The target was an O-methyltransferase from Bacteroidia.

Target sequence: MEWNAELEEYMMAHSEPEPAVLAELRRATHLQVMRPRMLSGNMQGQFLKLICRMTGAKRVLEIGTYTGYAAISMALALPEGGKLYTIDINDEIEDFTRAYIEKSGLGEKICFLLGDACTVIPTLEEQFDVVFIDADKRQYSDYYRLVFDKLRPGGIIIADDVLWEGKVVKEARDAQTKGILDFNERVAADERVEKVILPVRHGLMLIRKK

Starting minibinder sequence: RKKYRKITKEELEEIHEIYRKHYGDYKMEDGKPLFESLEEMKEFFKNAPDPAAHYTLRFLRRRYR

A model of the two together, with the target as the first chain:
Amino acid sequence: MEWNAELEEYMMAHSEPEPAVLAELRRATHLQVMRPRMLSGNMQGQFLKLICRMTGAKRVLEIGTYTGYAAISMALALPEGGKLYTIDINDEIEDFTRAYIEKSGLGEKICFLLGDACTVIPTLEEQFDVVFIDADKRQYSDYYRLVFDKLRPGGIIIADDVLWEGKVVKEARDAQTKGILDFNERVAADERVEKVILPVRHGLMLIRKK
Amino acid sequence: RKKYRKITKEELEEIHEIYRKHYGDYKMEDGKPLFESLEEMKEFFKNAPDPAAHYTLRFLRRRYR
């Protein structure tokens, strides 16, 4: 299906409205960064929020914080006492991200951790209900391996960008494409999970631990 | 933890001039402009967290000045 501005406007008009703090964050992000590829946006934000609500998520892990847009979206779904851990290695916009987490009113629910996710994940003593992967494409298989035993049975992993601009069906030659291909093959062969790739943006894989 | 002051009126006017010059036709991923008016932009930066306002100013200065 070909998307156009008219269909996109229709979908937005028939979806939950973007929360004001996220609309502000999105606009601020556009001023700072060249580009939309890194920003989740309201449609993905609402999708992630709904998954968290439908699963009754109380413990969420995000790998790839960036501006905090997706973290805030998912944390809006958390009940009292719920917790979201979000990890990013890039400290360049740390104060920006922390300021928007604070402004969202969700600072008590969102734990923003600076560091290499492969180092940080093993230190977390949580069992997660939902894990969102949207960081270094070369390391998706590593993230999958590290989070699997920390995910509860019936828990969900959501991996963004799994079609990687369509490069997964072309001759893959760069490290990012190879990383995504390796991840997709590992998940497809893994009998411990149910999985599906959705044609949303650059491909979103839903993975359920049996 | 860094502390940030409020950006000044002069700094806000600097942001506006850079925005007008380089972002006049810019659209966000939903097809909407960043700001519908100068007044909307000014209100945005009055409400933005101070670190976000300063990061915006620093980025625009580095990229366009």

Every structure and binding outcome described here was computed from a model of the interface, and none was measured.

## Variant 1: positions 30 and 59

Changing binder aspartate 30 to isoleucine and phenylalanine 59 to valine lowered predicted affinity sharply. In the parent, at this point the starting design, loop residue Asp30 formed a salt bridge with target Arg26, and Phe59 in helix 3 rested against target Gln32. Isoleucine lacks the charge and valine the reach, so either loss may have mattered. The variant could not be placed reliably on the target.

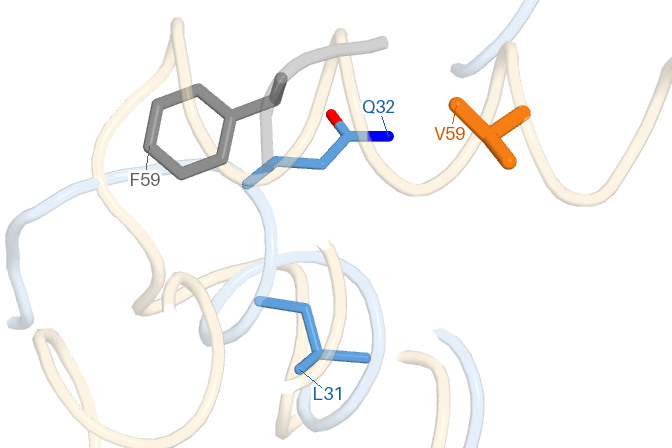
Phenylalanine 59 to valine, overlaid on the parent's pose, with the old side chain gray, the new one orange, and target Leu31 and Gln32 blue. In every panel, a dashed line is a polar contact in that particular model; a bond that most other predictions lack is treated as absent in the text.

## Variant 2: positions 49 and 59

With proline 49 changed to isoleucine and phenylalanine 59 to tryptophan, the binder was predicted to bind far more weakly than the parent. Pro49, in the loop before helix 3, had nestled against target Ala99, Tyr100 and Lys103. Losing its ring may have loosened the loop, or tryptophan may have crowded target Gln32, but no dependable structure emerged to distinguish these possibilities.

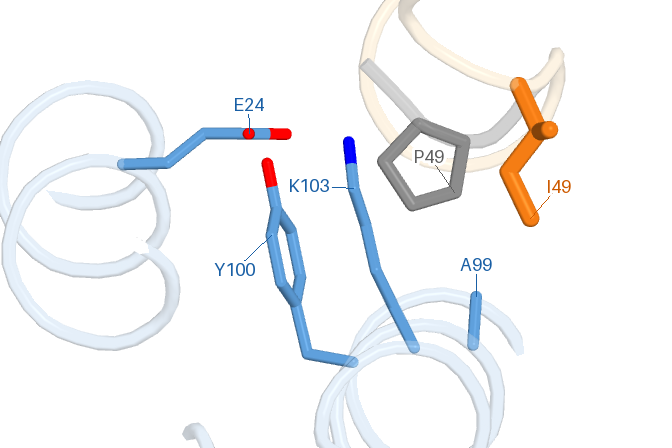
Proline 49 to isoleucine, overlaid on the parent's pose near target Glu24, Ala99, Tyr100 and Lys103.

## Variant 3: positions 44 and 52

The substitutions phenylalanine 44 to aspartate and alanine 52 to glutamate were expected to hurt binding badly. Phe44 in helix 2 had covered target Glu24, Arg27, Ala28 and Leu31, while Ala52 in helix 3 had fitted against target Phe96 and Tyr100. Burying a carboxylate strips away its water, a plausible reason why the model found no convincing complex.

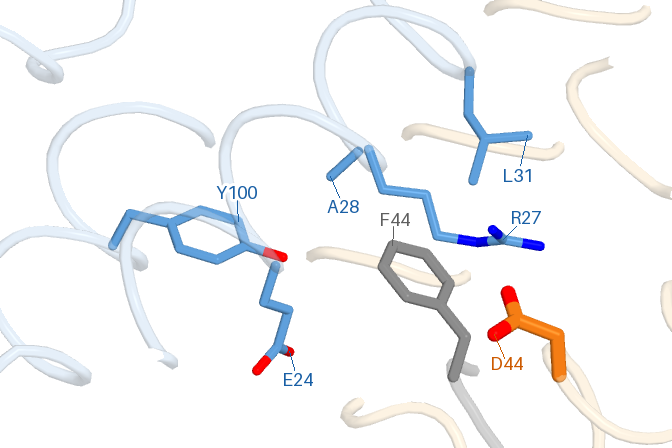
Phenylalanine 44 to aspartate, with target Glu24, Arg27, Ala28, Leu31 and Tyr100.

## Variant 4: positions 40, 47 and 49

This variant changed glutamate 40 to glutamine, asparagine 47 to serine and proline 49 to tyrosine, and predicted affinity fell steeply. In the parent's helix 2, Glu40 paired with target Arg27, and Asn47 made a backbone hydrogen bond to target Lys103. Glutamine cannot form a salt bridge, and tyrosine lacks proline's backbone restraint. Both were plausible costs, although the variant's placement was uncertain.

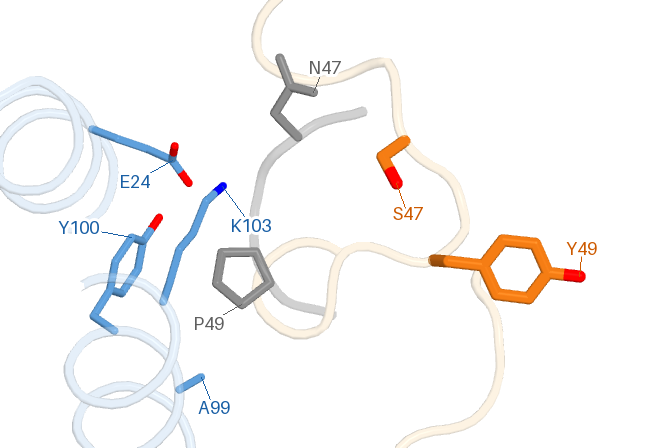
Proline 49 to tyrosine and asparagine 47 to serine, superimposed on the parent near target Glu24, Ala99, Tyr100 and Lys103.

## Variant 5: positions 35, 44 and 55

Changing phenylalanine 35 to leucine, phenylalanine 44 to serine and tyrosine 55 to phenylalanine made binding much less likely, by the model. Loop residue Phe35 had joined Phe44 over target Arg27 and Leu31, and Tyr55 in helix 3 had lain against target Gln32, Ile93 and Phe96. No clear binding mode remained, perhaps because two rings were taken from one patch, though the missing hydroxyl could also have contributed.

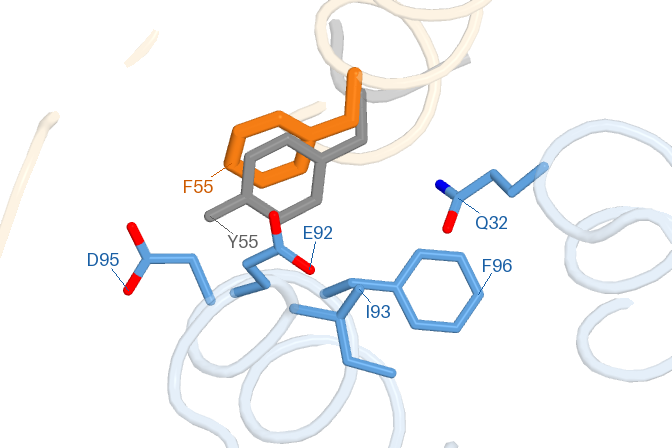
Tyrosine 55 to phenylalanine, overlaid on the parent's pose beside target Gln32, Glu92, Ile93, Asp95 and Phe96.

## Variant 6: positions 23 and 60

Predicted affinity was far lower after changing tyrosine 23 to threonine and leucine 60 to tyrosine. Neither loop residue Tyr23 nor Leu60 in helix 3 had touched the target consistently, and the variant gave no trustworthy complex. The contacts did not explain this result; a disturbed binder fold was one possibility.

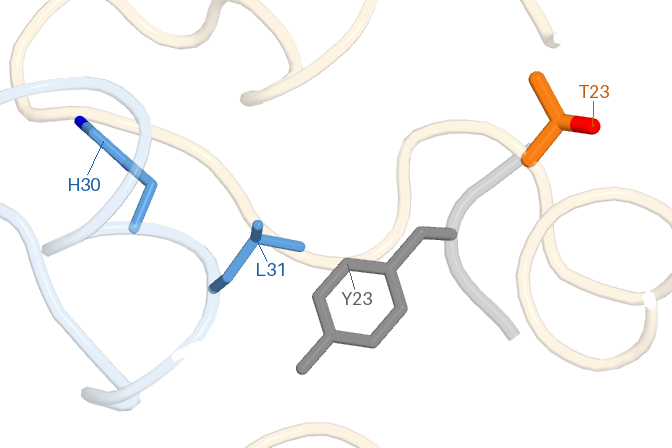
Tyrosine 23 to threonine, superimposed on the parent near target His30 and Leu31.

## Variant 7: positions 2 and 52

With lysine 2 changed to arginine and alanine 52 to threonine, the binder was predicted to bind more tightly. Position 2, in the opening loop, only grazed target Asp95 with either residue. Thr52 kept the contact with target Phe96, hydrogen-bonded to target Tyr100 and gained a backbone hydrogen bond to target Gln32. These bonds suggested that threonine helped, although it was not tested alone. Both substitutions were carried into the new parent.

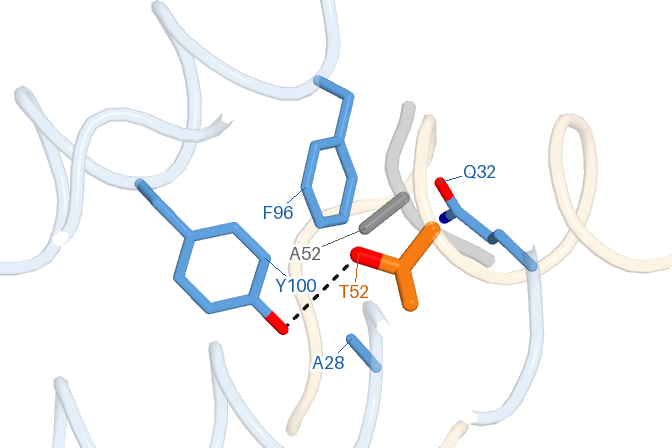
Alanine 52 to threonine, with target Ala28, Gln32, Phe96 and Tyr100.

## Variant 8: positions 26 and 28

Changing tyrosine 26 to glutamate and methionine 28 to serine caused a large fall in predicted affinity. In this loop of the parent, Tyr26 brushed target His30 and Met34, while Met28 lay across target Arg27 and His30. Both replacements offered less nonpolar surface, which may be why the model could not settle on a bound arrangement.

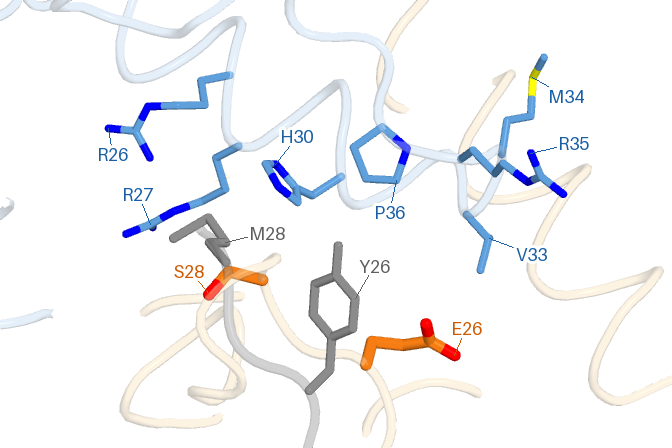
Methionine 28 to serine and tyrosine 26 to glutamate, with target residues including Arg27, His30 and Met34.

## Variant 9: positions 30 and 51

A variant changing aspartate 30 to serine and proline 51 to lysine was much less likely to bind, by the model. Asp30 had no lasting target contact in this parent, whereas Pro51, early in helix 3, met target Asp95 and Ala99. A long, charged lysine may have fitted poorly there, but without a reliable complex neither substitution could be singled out.

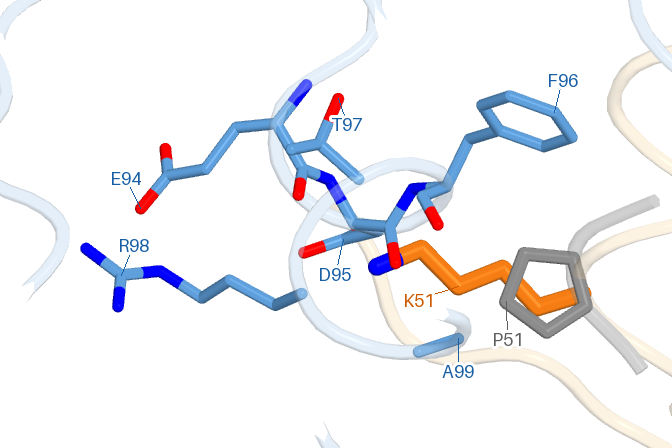
Proline 51 to lysine, overlaid on the parent's pose beside target Glu94 through Ala99.

## Variant 10: positions 35, 44 and 49

Predicted affinity fell when phenylalanine 35 was changed to valine, phenylalanine 44 to asparagine and proline 49 to arginine. Val35 only skimmed target Arg27 and Leu31, and Arg49 left proline's patch. Asn44 kept target Glu24 and gained a backbone hydrogen bond to Lys103, but lost Arg27 and Ala28.

The binder shifted, gaining contacts that included a hydrogen bond from its Tyr19 to target Gln32. However, its Tyr4 lost target Asp95 and its Glu40 lost target Arg27. The new contacts apparently did not make up for the old.

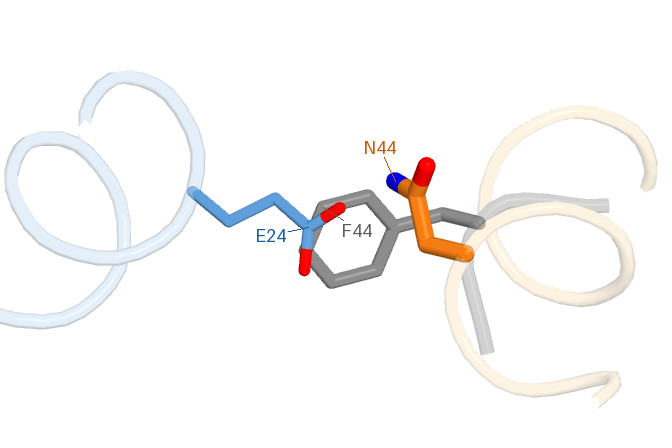
Phenylalanine 44 to asparagine near target Glu24, with the parent laid onto the variant's pose.

## Variant 11: positions 19 and 26

Together, tyrosine 19 to phenylalanine and tyrosine 26 to glutamate were expected to hurt binding severely. Tyr19 in helix 1 had made only glancing contact with target Leu31, as had Tyr26 with target His30 and Met34, so the contacts explained little. Glu26 had now appeared in two variants without a credible complex, suggesting that this loop tolerated the acid poorly.

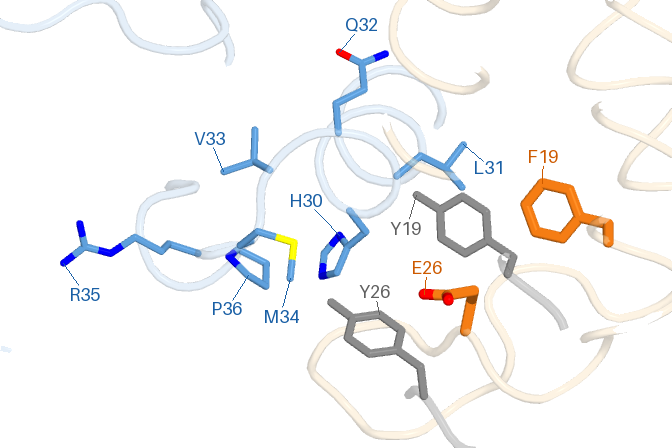
Tyrosine 26 to glutamate and tyrosine 19 to phenylalanine, with target His30 through Pro36.

## Variant 12: positions 55 and 59

Changing tyrosine 55 to phenylalanine and phenylalanine 59 to glutamine gave a binder predicted to bind much more weakly. In this parent, Tyr55 lay against target Gln32, Ile93, Asp95 and Phe96 and hydrogen-bonded to the backbone of Glu92, while binder Phe59 covered target Gln32 and Val33. Losing either the hydroxyl at 55 or the ring at 59 could have unseated helix 3, but the bound geometry was unresolved.

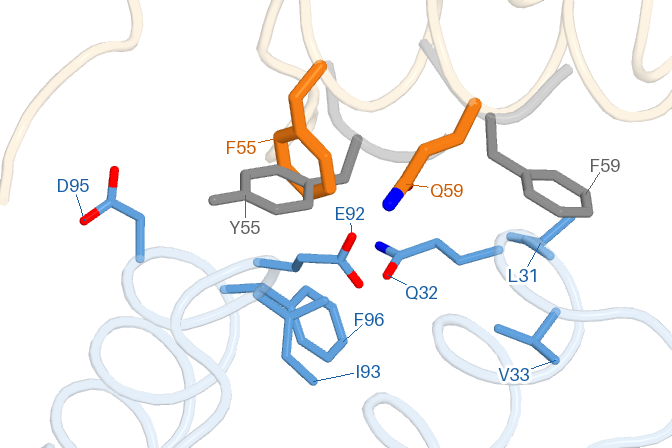
Tyrosine 55 to phenylalanine and phenylalanine 59 to glutamine, superimposed on the parent near target Gln32, Val33, Glu92, Ile93 and Phe96.

## Variant 13: positions 48, 51 and 52

This variant changed alanine 48 to isoleucine, proline 51 to alanine and threonine 52 back to alanine, and predicted affinity rose sharply. Loop residue Ala48 had scarcely reached target Glu24, Tyr100 and Lys103, whereas the larger Ile48 packed against Glu24. Ala51 kept target Asp95 but lost Ala99. Ala52 gave up threonine's hydrogen bonds and again sat against target Phe96 and Tyr100.

Those bonds were therefore dispensable in this combination. Added bulk at 48 with small residues at 51 and 52 may have improved the fit, though no substitution was isolated. This variant became the parent.

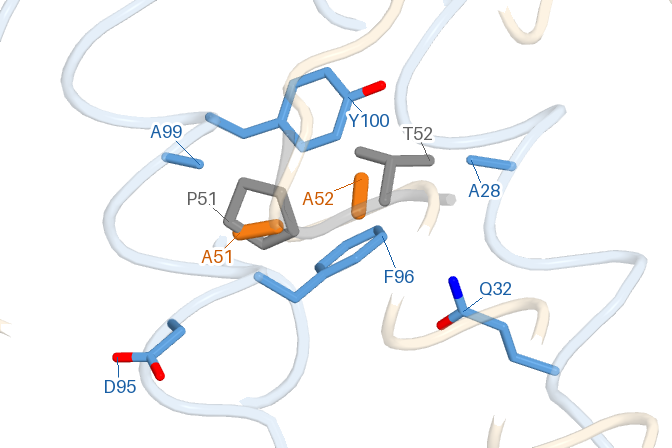
Threonine 52 to alanine and proline 51 to alanine, with target Gln32, Asp95, Phe96, Ala99 and Tyr100.

## Variant 14: positions 27 and 59

Changing lysine 27 to proline and phenylalanine 59 to glutamine left predicted affinity about level, and the parent was retained. Unlike lysine, loop residue Pro27 settled against target Val33. Gln59 lost target Leu31, kept Gln32 and hydrogen-bonded to Glu92. Binder Tyr26 and Met28 left target His30, while binder Glu29 packed against it and binder Tyr19 and Phe44 engaged target Leu31.

The gains and losses seemed to cancel. That Gln59 was tolerated here cast suspicion on Phe55 in variant 12, although the parents differed.

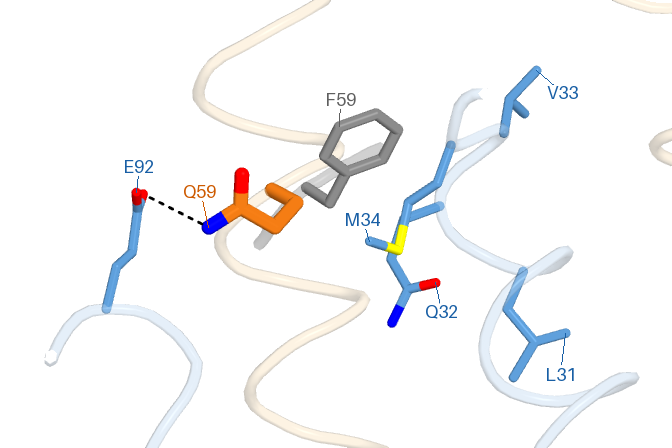
Phenylalanine 59 to glutamine, with target Leu31 through Met34 and Glu92.

## Variant 15: positions 4 and 58

With tyrosine 4 changed to phenylalanine and arginine 58 to phenylalanine, predicted affinity was lower. In the opening loop, Phe4 still leaned on target Asp95 but could not donate tyrosine's hydrogen bond to it. Position 58 in helix 3 had no persistent target contact before or after. The missing hydroxyl was the simplest explanation, though losing a positive charge may also have mattered.

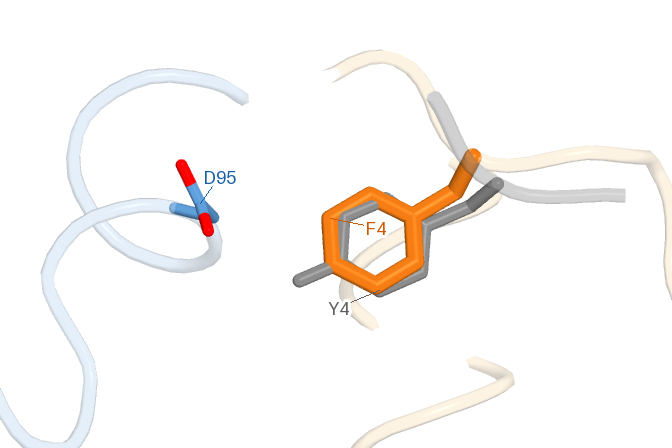
Tyrosine 4 to phenylalanine, with target Asp95.

## Variant 16: positions 31, 35 and 45

Changing glycine 31 to methionine, phenylalanine 35 to glutamate and phenylalanine 45 to isoleucine made binding far less likely, by the model. Binder loop position 31 still made no regular contact, and Ile45 in helix 2 still touched target Leu31, but Glu35 lost target Arg27 and Leu31. Binder Tyr26 also lost target His30, and binder Glu29 lost its salt bridge to target Arg26.

Binder Tyr19, Met41 and Phe44 closed in on target Leu31, apparently without compensating. Position 35 seemed to need nonpolar bulk more than a charge complementary to the nearby arginine.

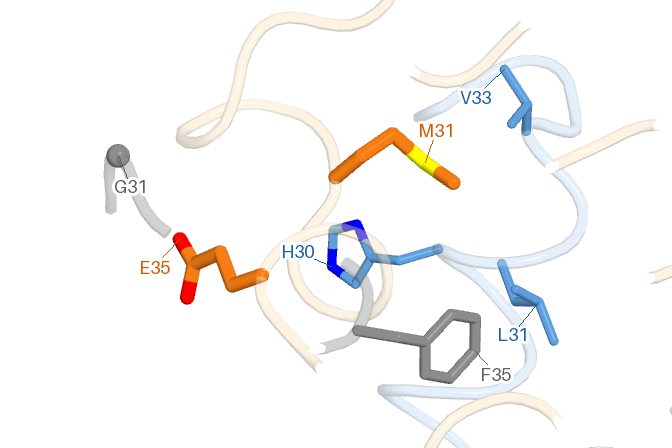
Phenylalanine 35 to glutamate and glycine 31 to methionine near target His30, Leu31 and Val33, with the parent laid onto the variant's pose.

## What the predictions favored

Variant 13 was the best design, predicted to bind far more tightly than the start. Its net substitutions were lysine 2 to arginine, alanine 48 to isoleucine and proline 51 to alanine.

Final sequence: RRKYRKITKEELEEIHEIYRKHYGDYKMEDGKPLFESLEEMKEFFKNIPDAAAHYTLRFLRRRYR

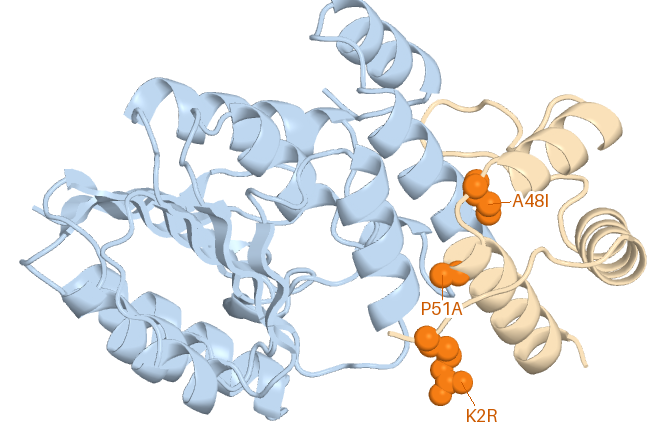
The final complex, with the target pale blue, the binder pale orange and side chains that differ from the start as orange spheres.

Because every variant combined substitutions, the preferences at single positions remained inferences. Around target Arg27, His30 and Leu31, the predictions favored a broad nonpolar surface, supplied by binder Tyr26, Met28, Leu34, Phe35, Phe44 and Phe45. Binder Glu29 and Glu40 bordered it with salt bridges to target Arg26 and Arg27, and binder Ile48 extended the packing at target Glu24.

Against the target helix bearing Asp95, Phe96 and Tyr100, they favored compact binder residues: proline at 49, alanine at 51, and alanine or threonine at 52. Tyrosine appeared preferable to phenylalanine at binder positions 4 and 55, whereas position 59 accepted glutamine in one setting.

The predictions argued against replacing binder Phe35 or Phe44 with smaller or polar residues, replacing Pro49, or placing an acid at 26 or 52 or lysine at 51.